# An antibody Fv against the RNA-binding protein KhpA

The target is KhpA from an unclassified Elusimicrobiota bacterium, possibly a single domain of it: MKEAMCYLLNNLLEKREQAEIEYEEQGSISRFKIKVDPADRGKIIGKDGKIIRSLRNIFSIVGRKNNKKVFIEIV

The starting Fv is: VH: EVQLVESGGGLVQPGGSLRLSCAASGYTFSVSAIHWVRQAPGKGLEWVARVRAFDGLTSYNQKFKGRFTLSVDNSKNTAYLQMNSLRAEDTAVYYCARFWLDWWGQGTLVTVSS VL: DIQMTQSPSSLSASVGDRVTITCRSSQSITDGYGLSYLHWYQQKPGKAPKLLIYTASNLQSGVPSRFSGSGSGTDFTLTISSLQPEDFATYFCSQLYSDPITFGQGTKVEIK

The two are predicted to dock like this:
């Protein structure tokens, strides 16, 4: 799950060397905090928030298979 | 608890080399990044570089181009700063910090003096 | 590189005073979504910097609510609403908008 996020960001972002992830698990909760370069923020959010919603949906599905509730925060 | 512990500082002659270590614990190091920031005695803060633990991708302050190299060892949750061709102006406390500089270690002193 | 200039360089204050520190960047560090890439740090002698405020106005977990931040674009402010004995320290701003990350020169807050 956390490795999948890293691969996804590396393929989505132009300035991927600027991207940082914090990953935390507490009980049944998994949390991502993601910081990206200002030039890439639009790519991860997407038009009308479509990209970030898709990421949240995908990771929610993966999380349910592992009995985890997943939260994703773009800083 | 998140901890970052720097080590490897000491006294070195001009032109010498040192390798600093940043041992991390209490969080998922393998998807995170480590920054190095230095502070000369009585001076302000200066960003040195960043390395991503996931793939080793680095970004350097151009001031240090060619002299400093970052790397990671995920099996030890440790980042390294290799410093070469050291000069008197490199004398500073070197801190490591994680995720957008939100947590800092206690620092390790590097003194470059003949 | 984006230069960060703090004002004042030092100040003297008493416990209970309201303290205001400003930070100015040489170019805008606010993106098109309104996020300002500015952090505030506190540093005591012999200690590492401690994050107080991230992204201009967000209080870091565990930091007392007497600390607050505001501003956007190029002009930013750190405010301590009622100075406490433990707040005598040096304060730094930092921009994380673009590499290299850069810091203000610091503001030393001293006992009057």

The site centres on the target's strand from E20 to Y23, beside K33, K35 and V75. On one flank lie helical K2, C6, Y7 and N10, along with E17 and Q18; on the other lie P38, R41, G42 and I45. Antibody residues carry a VH or VL label and are numbered sequentially along each chain, while unlabelled residues are the target's.

All structures and outcomes here are computational predictions, not experimental measurements. Each variant is compared with the template, the best design so far.

## The central strand and its flanks

Q: What follows from W to F at VH position 100, with Y to S at VL position 97?

A: The score is essentially unchanged, and the starting design remains the template. Like tryptophan, VH F100 rests against K35 and V75 and hydrogen-bonds to E20 through its backbone. VL S97 nearly loses touch with P38, while VH R50 gains a salt bridge to E20, which may compensate.

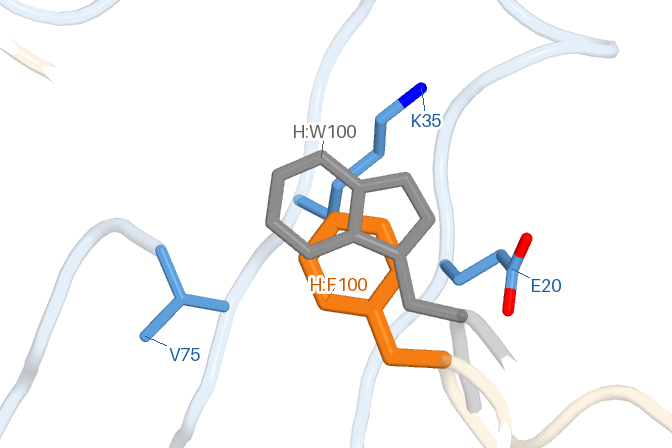
W to F at VH position 100 beside E20, K35 and V75, with the old side chain gray, the new one orange and target residues blue. Here and below, any dashes link polar atoms that lie close in one sampled model; the description keeps to bonds found in a majority of the models.

Q: How about T to F at VH position 28 and R to N at VH position 50?

A: The modelled interface deteriorates sharply, leaving no reliable pose. VH T28 lies against K2 and Y23, where a ring may not fit. Asparagine is probably too short to keep VH R50's hydrogen bonds to Q18 and the E17 backbone.

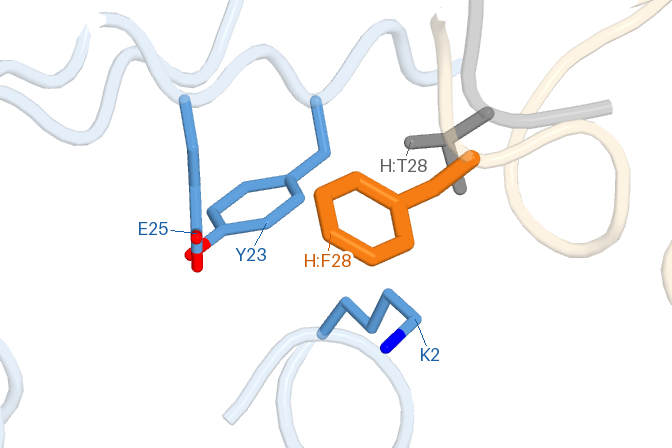
T to F at VH position 28, near K2, Y23 and E25.

Q: Suppose we pair S to E at VH position 32 with Y to F at VL position 37?

A: This variant is strongly disfavored by the calculation, which cannot place it confidently. VH S32 grazes I21, so glutamate would bring negative charge near E20 and E22. That seems a likelier problem than removing the hydroxyl from VL Y37, which sits against P38.

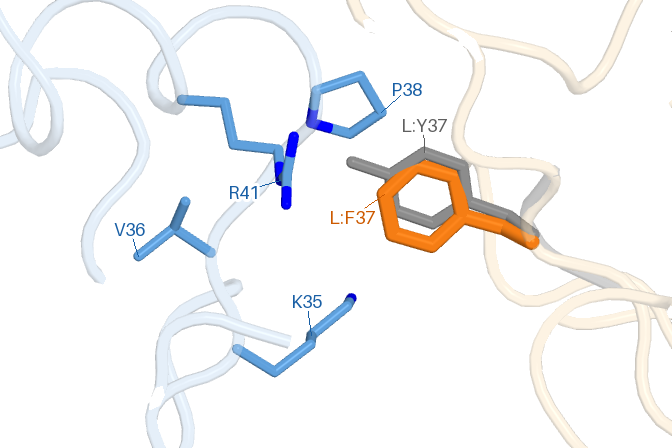
Y to F at VL position 37, overlaid on the template pose, with K35, V36, P38 and R41.

## The first helix and the P38 patch

Q: What do F to L at VH position 54 and Y to D at VL position 97 do?

A: The Fv is predicted to bind far more weakly, with no dependable pose. VH F54 covers E3, C6 and Y7, a surface leucine may fill less well. Aspartate at VL 97 puts a charge by nonpolar P38, which could also be costly.

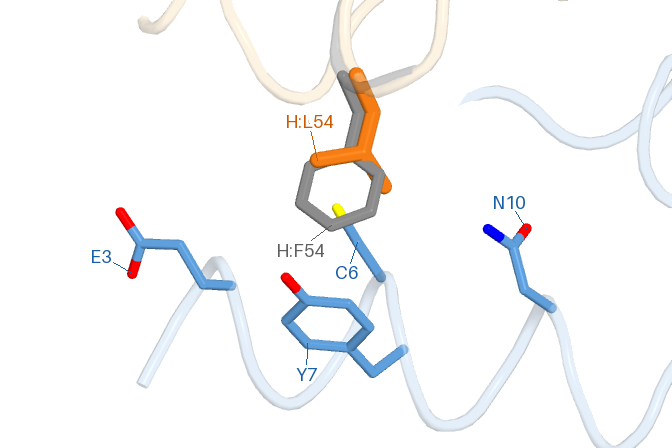
F to L at VH position 54, overlaid on the template pose, with E3, C6, Y7 and N10.

Q: Can we combine, in VH, S to D at position 30, D to S at position 55 and F to Y at position 99, with D to H at VL position 31?

A: The result is much inferior by the score, and its placement is uncertain. In the template, VH S30 brushes K2, VH D55 hydrogen-bonds to N10, VH F99 lies across the strands, and VL D31 forms a salt bridge with R41. Losing that charge pair is one possible cause among several.

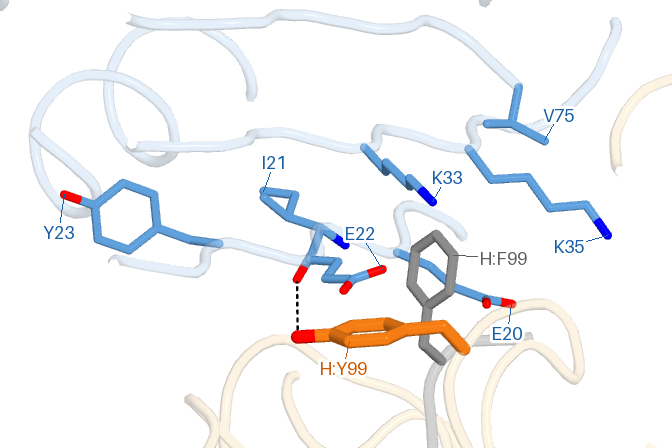
F to Y at VH position 99, among E20, I21, E22, K33 and K35.

Q: What about two substitutions in VL, Y to A at position 97 and D to N at position 99?

A: The modelled interface deteriorates. VL A97 scarcely reaches P38, while VL N99 keeps the hydrogen bond to Q18. Farther off, VH D55 loses N10 and VH L57 loses R16. Since serine at VL 97 was tolerated, the missing ring alone is an incomplete explanation.

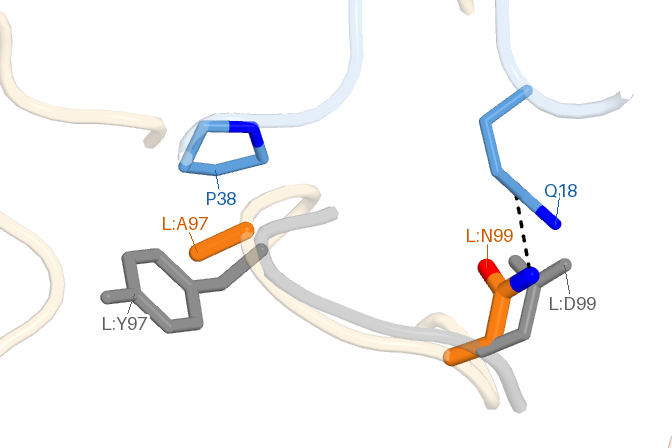
Y to A at VL position 97 and D to N at VL position 99, with Q18 and P38.

## CDR-H3 and the VL loops

Q: Where do F to N at VH position 99 and W to Y at VH position 100 take us?

A: The pair is favored by the calculation and becomes the template. VH N99 trades the broad packing of phenylalanine for hydrogen bonds to E22 and the I21 backbone. VH Y100 keeps tryptophan's contacts and adds E22, and VH S32 now hydrogen-bonds to E22 too. Polar partners plausibly suit this acidic strand.

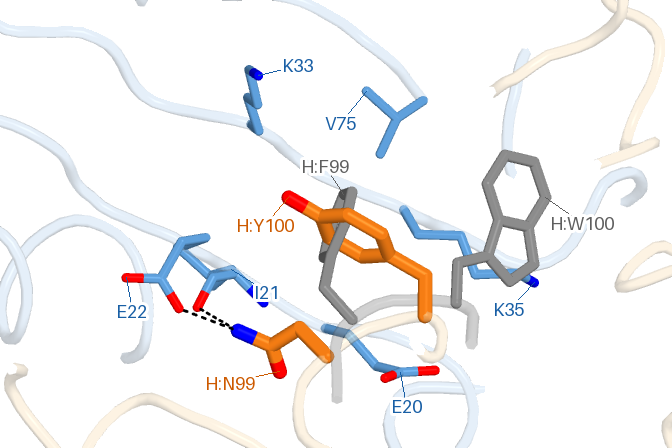
F to N at VH position 99 and W to Y at VH position 100, with E20, I21, E22, K35 and V75.

Q: On this template, how do L to N at VL position 35 and D to A at VL position 99 fare?

A: Predicted binding is much weaker. VL L35 touches R41, I74 and V75, but asparagine keeps only R41, and alanine cannot hydrogen-bond to Q18. The bond from VH S32 to E22 also disappears. Both hydrophobic cover and polar contacts are lost, and either could matter.

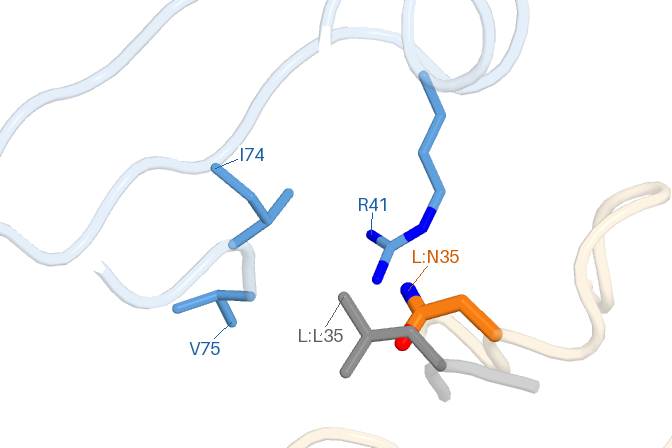
L to N at VL position 35, beside R41, I74 and V75.

## CDR-H1 and CDR-L1

Q: What happens with S to A at VH position 32 and Y to R at VL position 33?

A: The calculation heavily disfavors them and finds no trustworthy pose. Alanine removes the hydroxyl that bonds to E22. VL Y33 lies along R41, G42 and I45, where arginine would risk repulsion from R41.

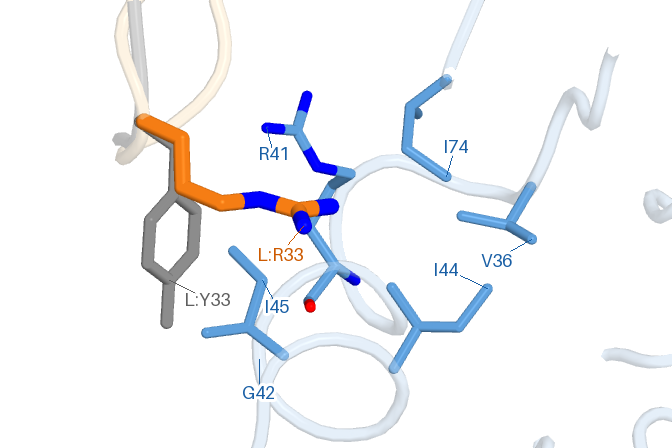
Y to R at VL position 33, overlaid on the template pose, with R41, G42 and I45.

Q: And S to L at VH position 32, with D to N at VL position 31?

A: By the score this variant is far inferior, with no settled pose. Leucine adds bulk and cannot hydrogen-bond to E22. Asparagine has the shape of VL D31 but lacks the charge for its salt bridge with R41.

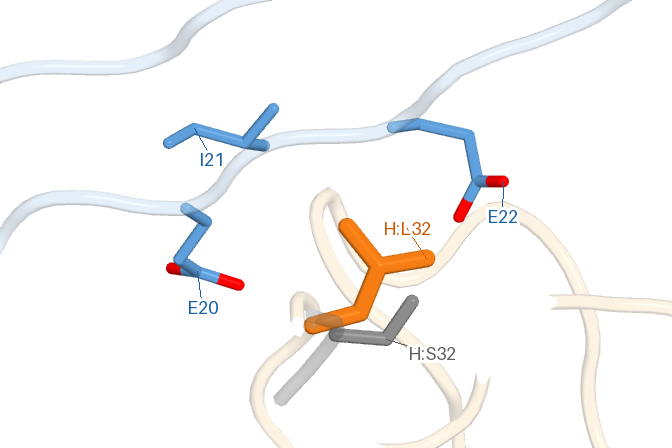
S to L at VH position 32, overlaid on the template pose, with E20, I21 and E22.

Q: What comes of T to W at VH position 28 and T to F at VL position 55?

A: The modelled interface deteriorates greatly, and no convincing pose emerges. VH T28 only skims K2 in this template, and VL T55 rests on V75. Large rings may crowd either spot.

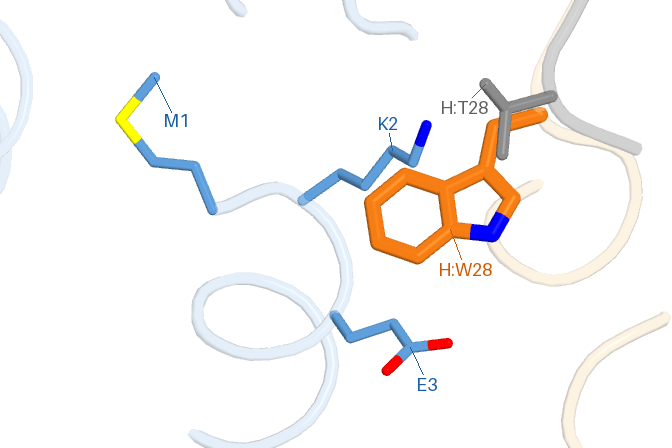
T to W at VH position 28, overlaid on the template pose, with M1, K2 and E3.

Q: What if we make N to S at VH position 99 and D to S at VL position 31?

A: This variant is predicted to bind much more weakly, and its pose is unresolved. The hydrogen bonds of VH N99 to I21 and E22 are put at risk, and VL S31 cannot form the salt bridge with R41.

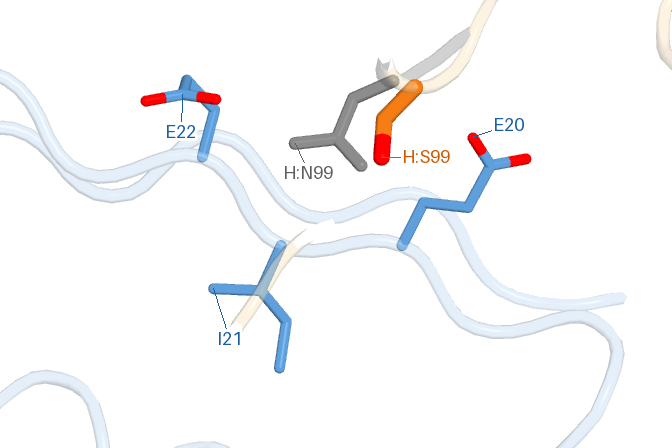
N to S at VH position 99, overlaid on the template pose, with E20, I21 and E22.

## CDR-H2, CDR-H3 and the Q18 edge

Q: How does VH take R to N at position 52, L to Y at position 57, N to S at position 99 and Y to W at position 100?

A: The modelled interface improves, and this becomes the template. VH N52 keeps only arginine's hydrogen bond to the A19 backbone, and VH Y57 retains E17 while leaving R16. VH S99 loses the I21 bond but still bonds to E22, and VH W100 extends its packing to E20 and K33. No single substitution can take the credit. Still, serine is acceptable at VH 99, which casts suspicion on VL S31 in the previous variant.

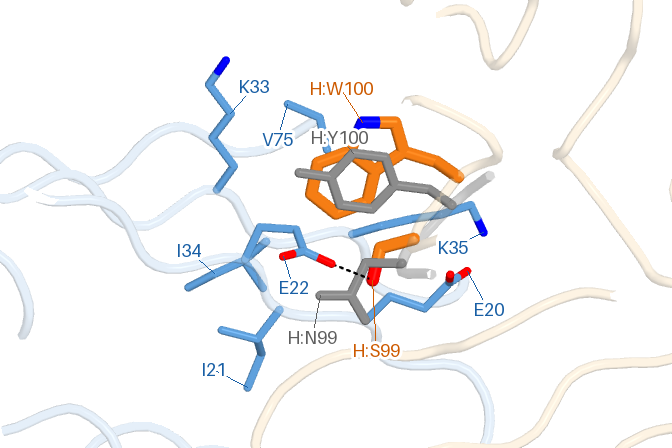
Y to W at VH position 100 and N to S at VH position 99, with E20, E22, K33, K35 and V75.

Q: What is the effect of Y to S at VL position 37 and D to E at VL position 99?

A: The calculation is about indifferent, so the template stays. VL S37 gives up tyrosine's packing on K35 and P38, and VL E99 merely brushes Q18, its hydrogen bond gone. The contacts do not explain why this costs so little.

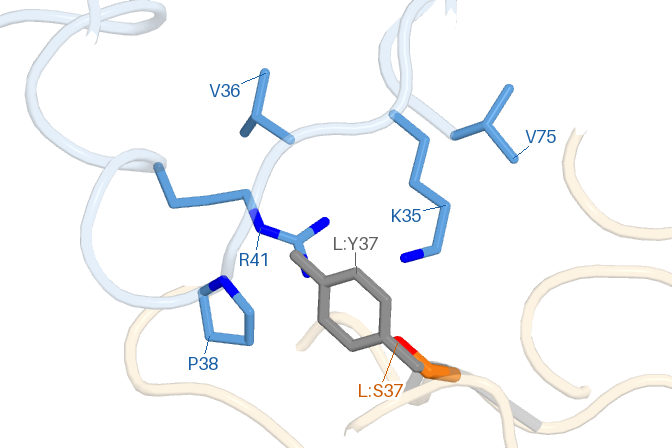
Y to S at VL position 37, near K35, P38 and R41.

Q: What about F to I at VH position 54 and S to G at VH position 99, with D to E at VL position 31 and D to Y at VL position 99?

A: The calculation strongly disfavors this set and finds no credible pose. Isoleucine replaces the ring on C6 and Y7, and glycine removes the hydroxyl bonded to E22. Glutamate keeps the charge facing R41 but changes its reach, and tyrosine brings bulk to Q18. Their effects cannot be separated.

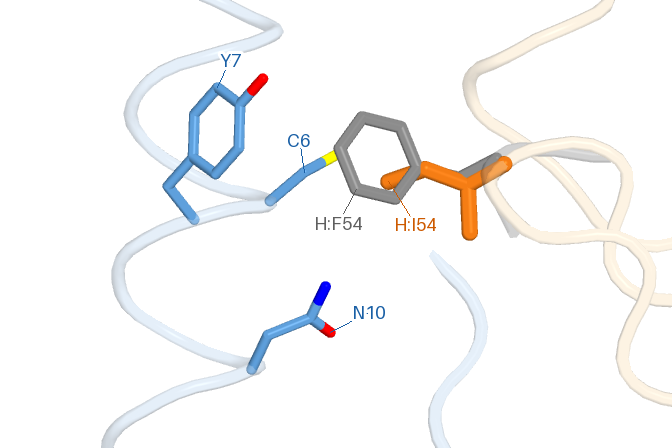
F to I at VH position 54, overlaid on the template pose, with C6, Y7 and N10.

## The whole interface

The best design has a confidently modelled interface and is predicted to bind more tightly than the start. It carries R to N at position 52, L to Y at position 57 and F to S at position 99, all in VH, with VH W100 restored and VL unchanged: VH: EVQLVESGGGLVQPGGSLRLSCAASGYTFSVSAIHWVRQAPGKGLEWVARVNAFDGYTSYNQKFKGRFTLSVDNSKNTAYLQMNSLRAEDTAVYYCARSWLDWWGQGTLVTVSS VL: DIQMTQSPSSLSASVGDRVTITCRSSQSITDGYGLSYLHWYQQKPGKAPKLLIYTASNLQSGVPSRFSGSGSGTDFTLTISSLQPEDFATYFCSQLYSDPITFGQGTKVEIK

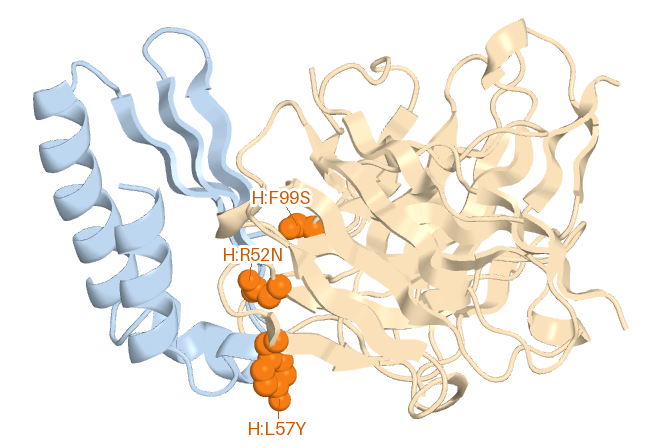
The final complex, with the target pale blue, the Fv pale orange and side chains that differ from the start as orange spheres.

Q: What does KhpA want from a binder?

A: At the acidic strand, the predictions favor small polar side chains at VH 32 and VH 99 that hydrogen-bond to E22, supported by VH R98 at E22 and VH H35 and VH R50 at E20. They favor an aromatic at VH 100 over K35 and V75, and accept VH N52 and VH Y57 beside A19 and E17.

On the flanks, they favor keeping VH F54 on C6 and Y7, VL D31 paired with R41, VL Y33 along that helix and hydrophobic VL L35 by V75. VL 37 and VL 97 can each tolerate serine.

The calculation disfavors variants with large rings at VH 28 or VL 55, a positive charge at VL 33, or any tested replacement of VH S32, VH F54 or VL D31. Every such substitution came with others, so these cautions remain inferences.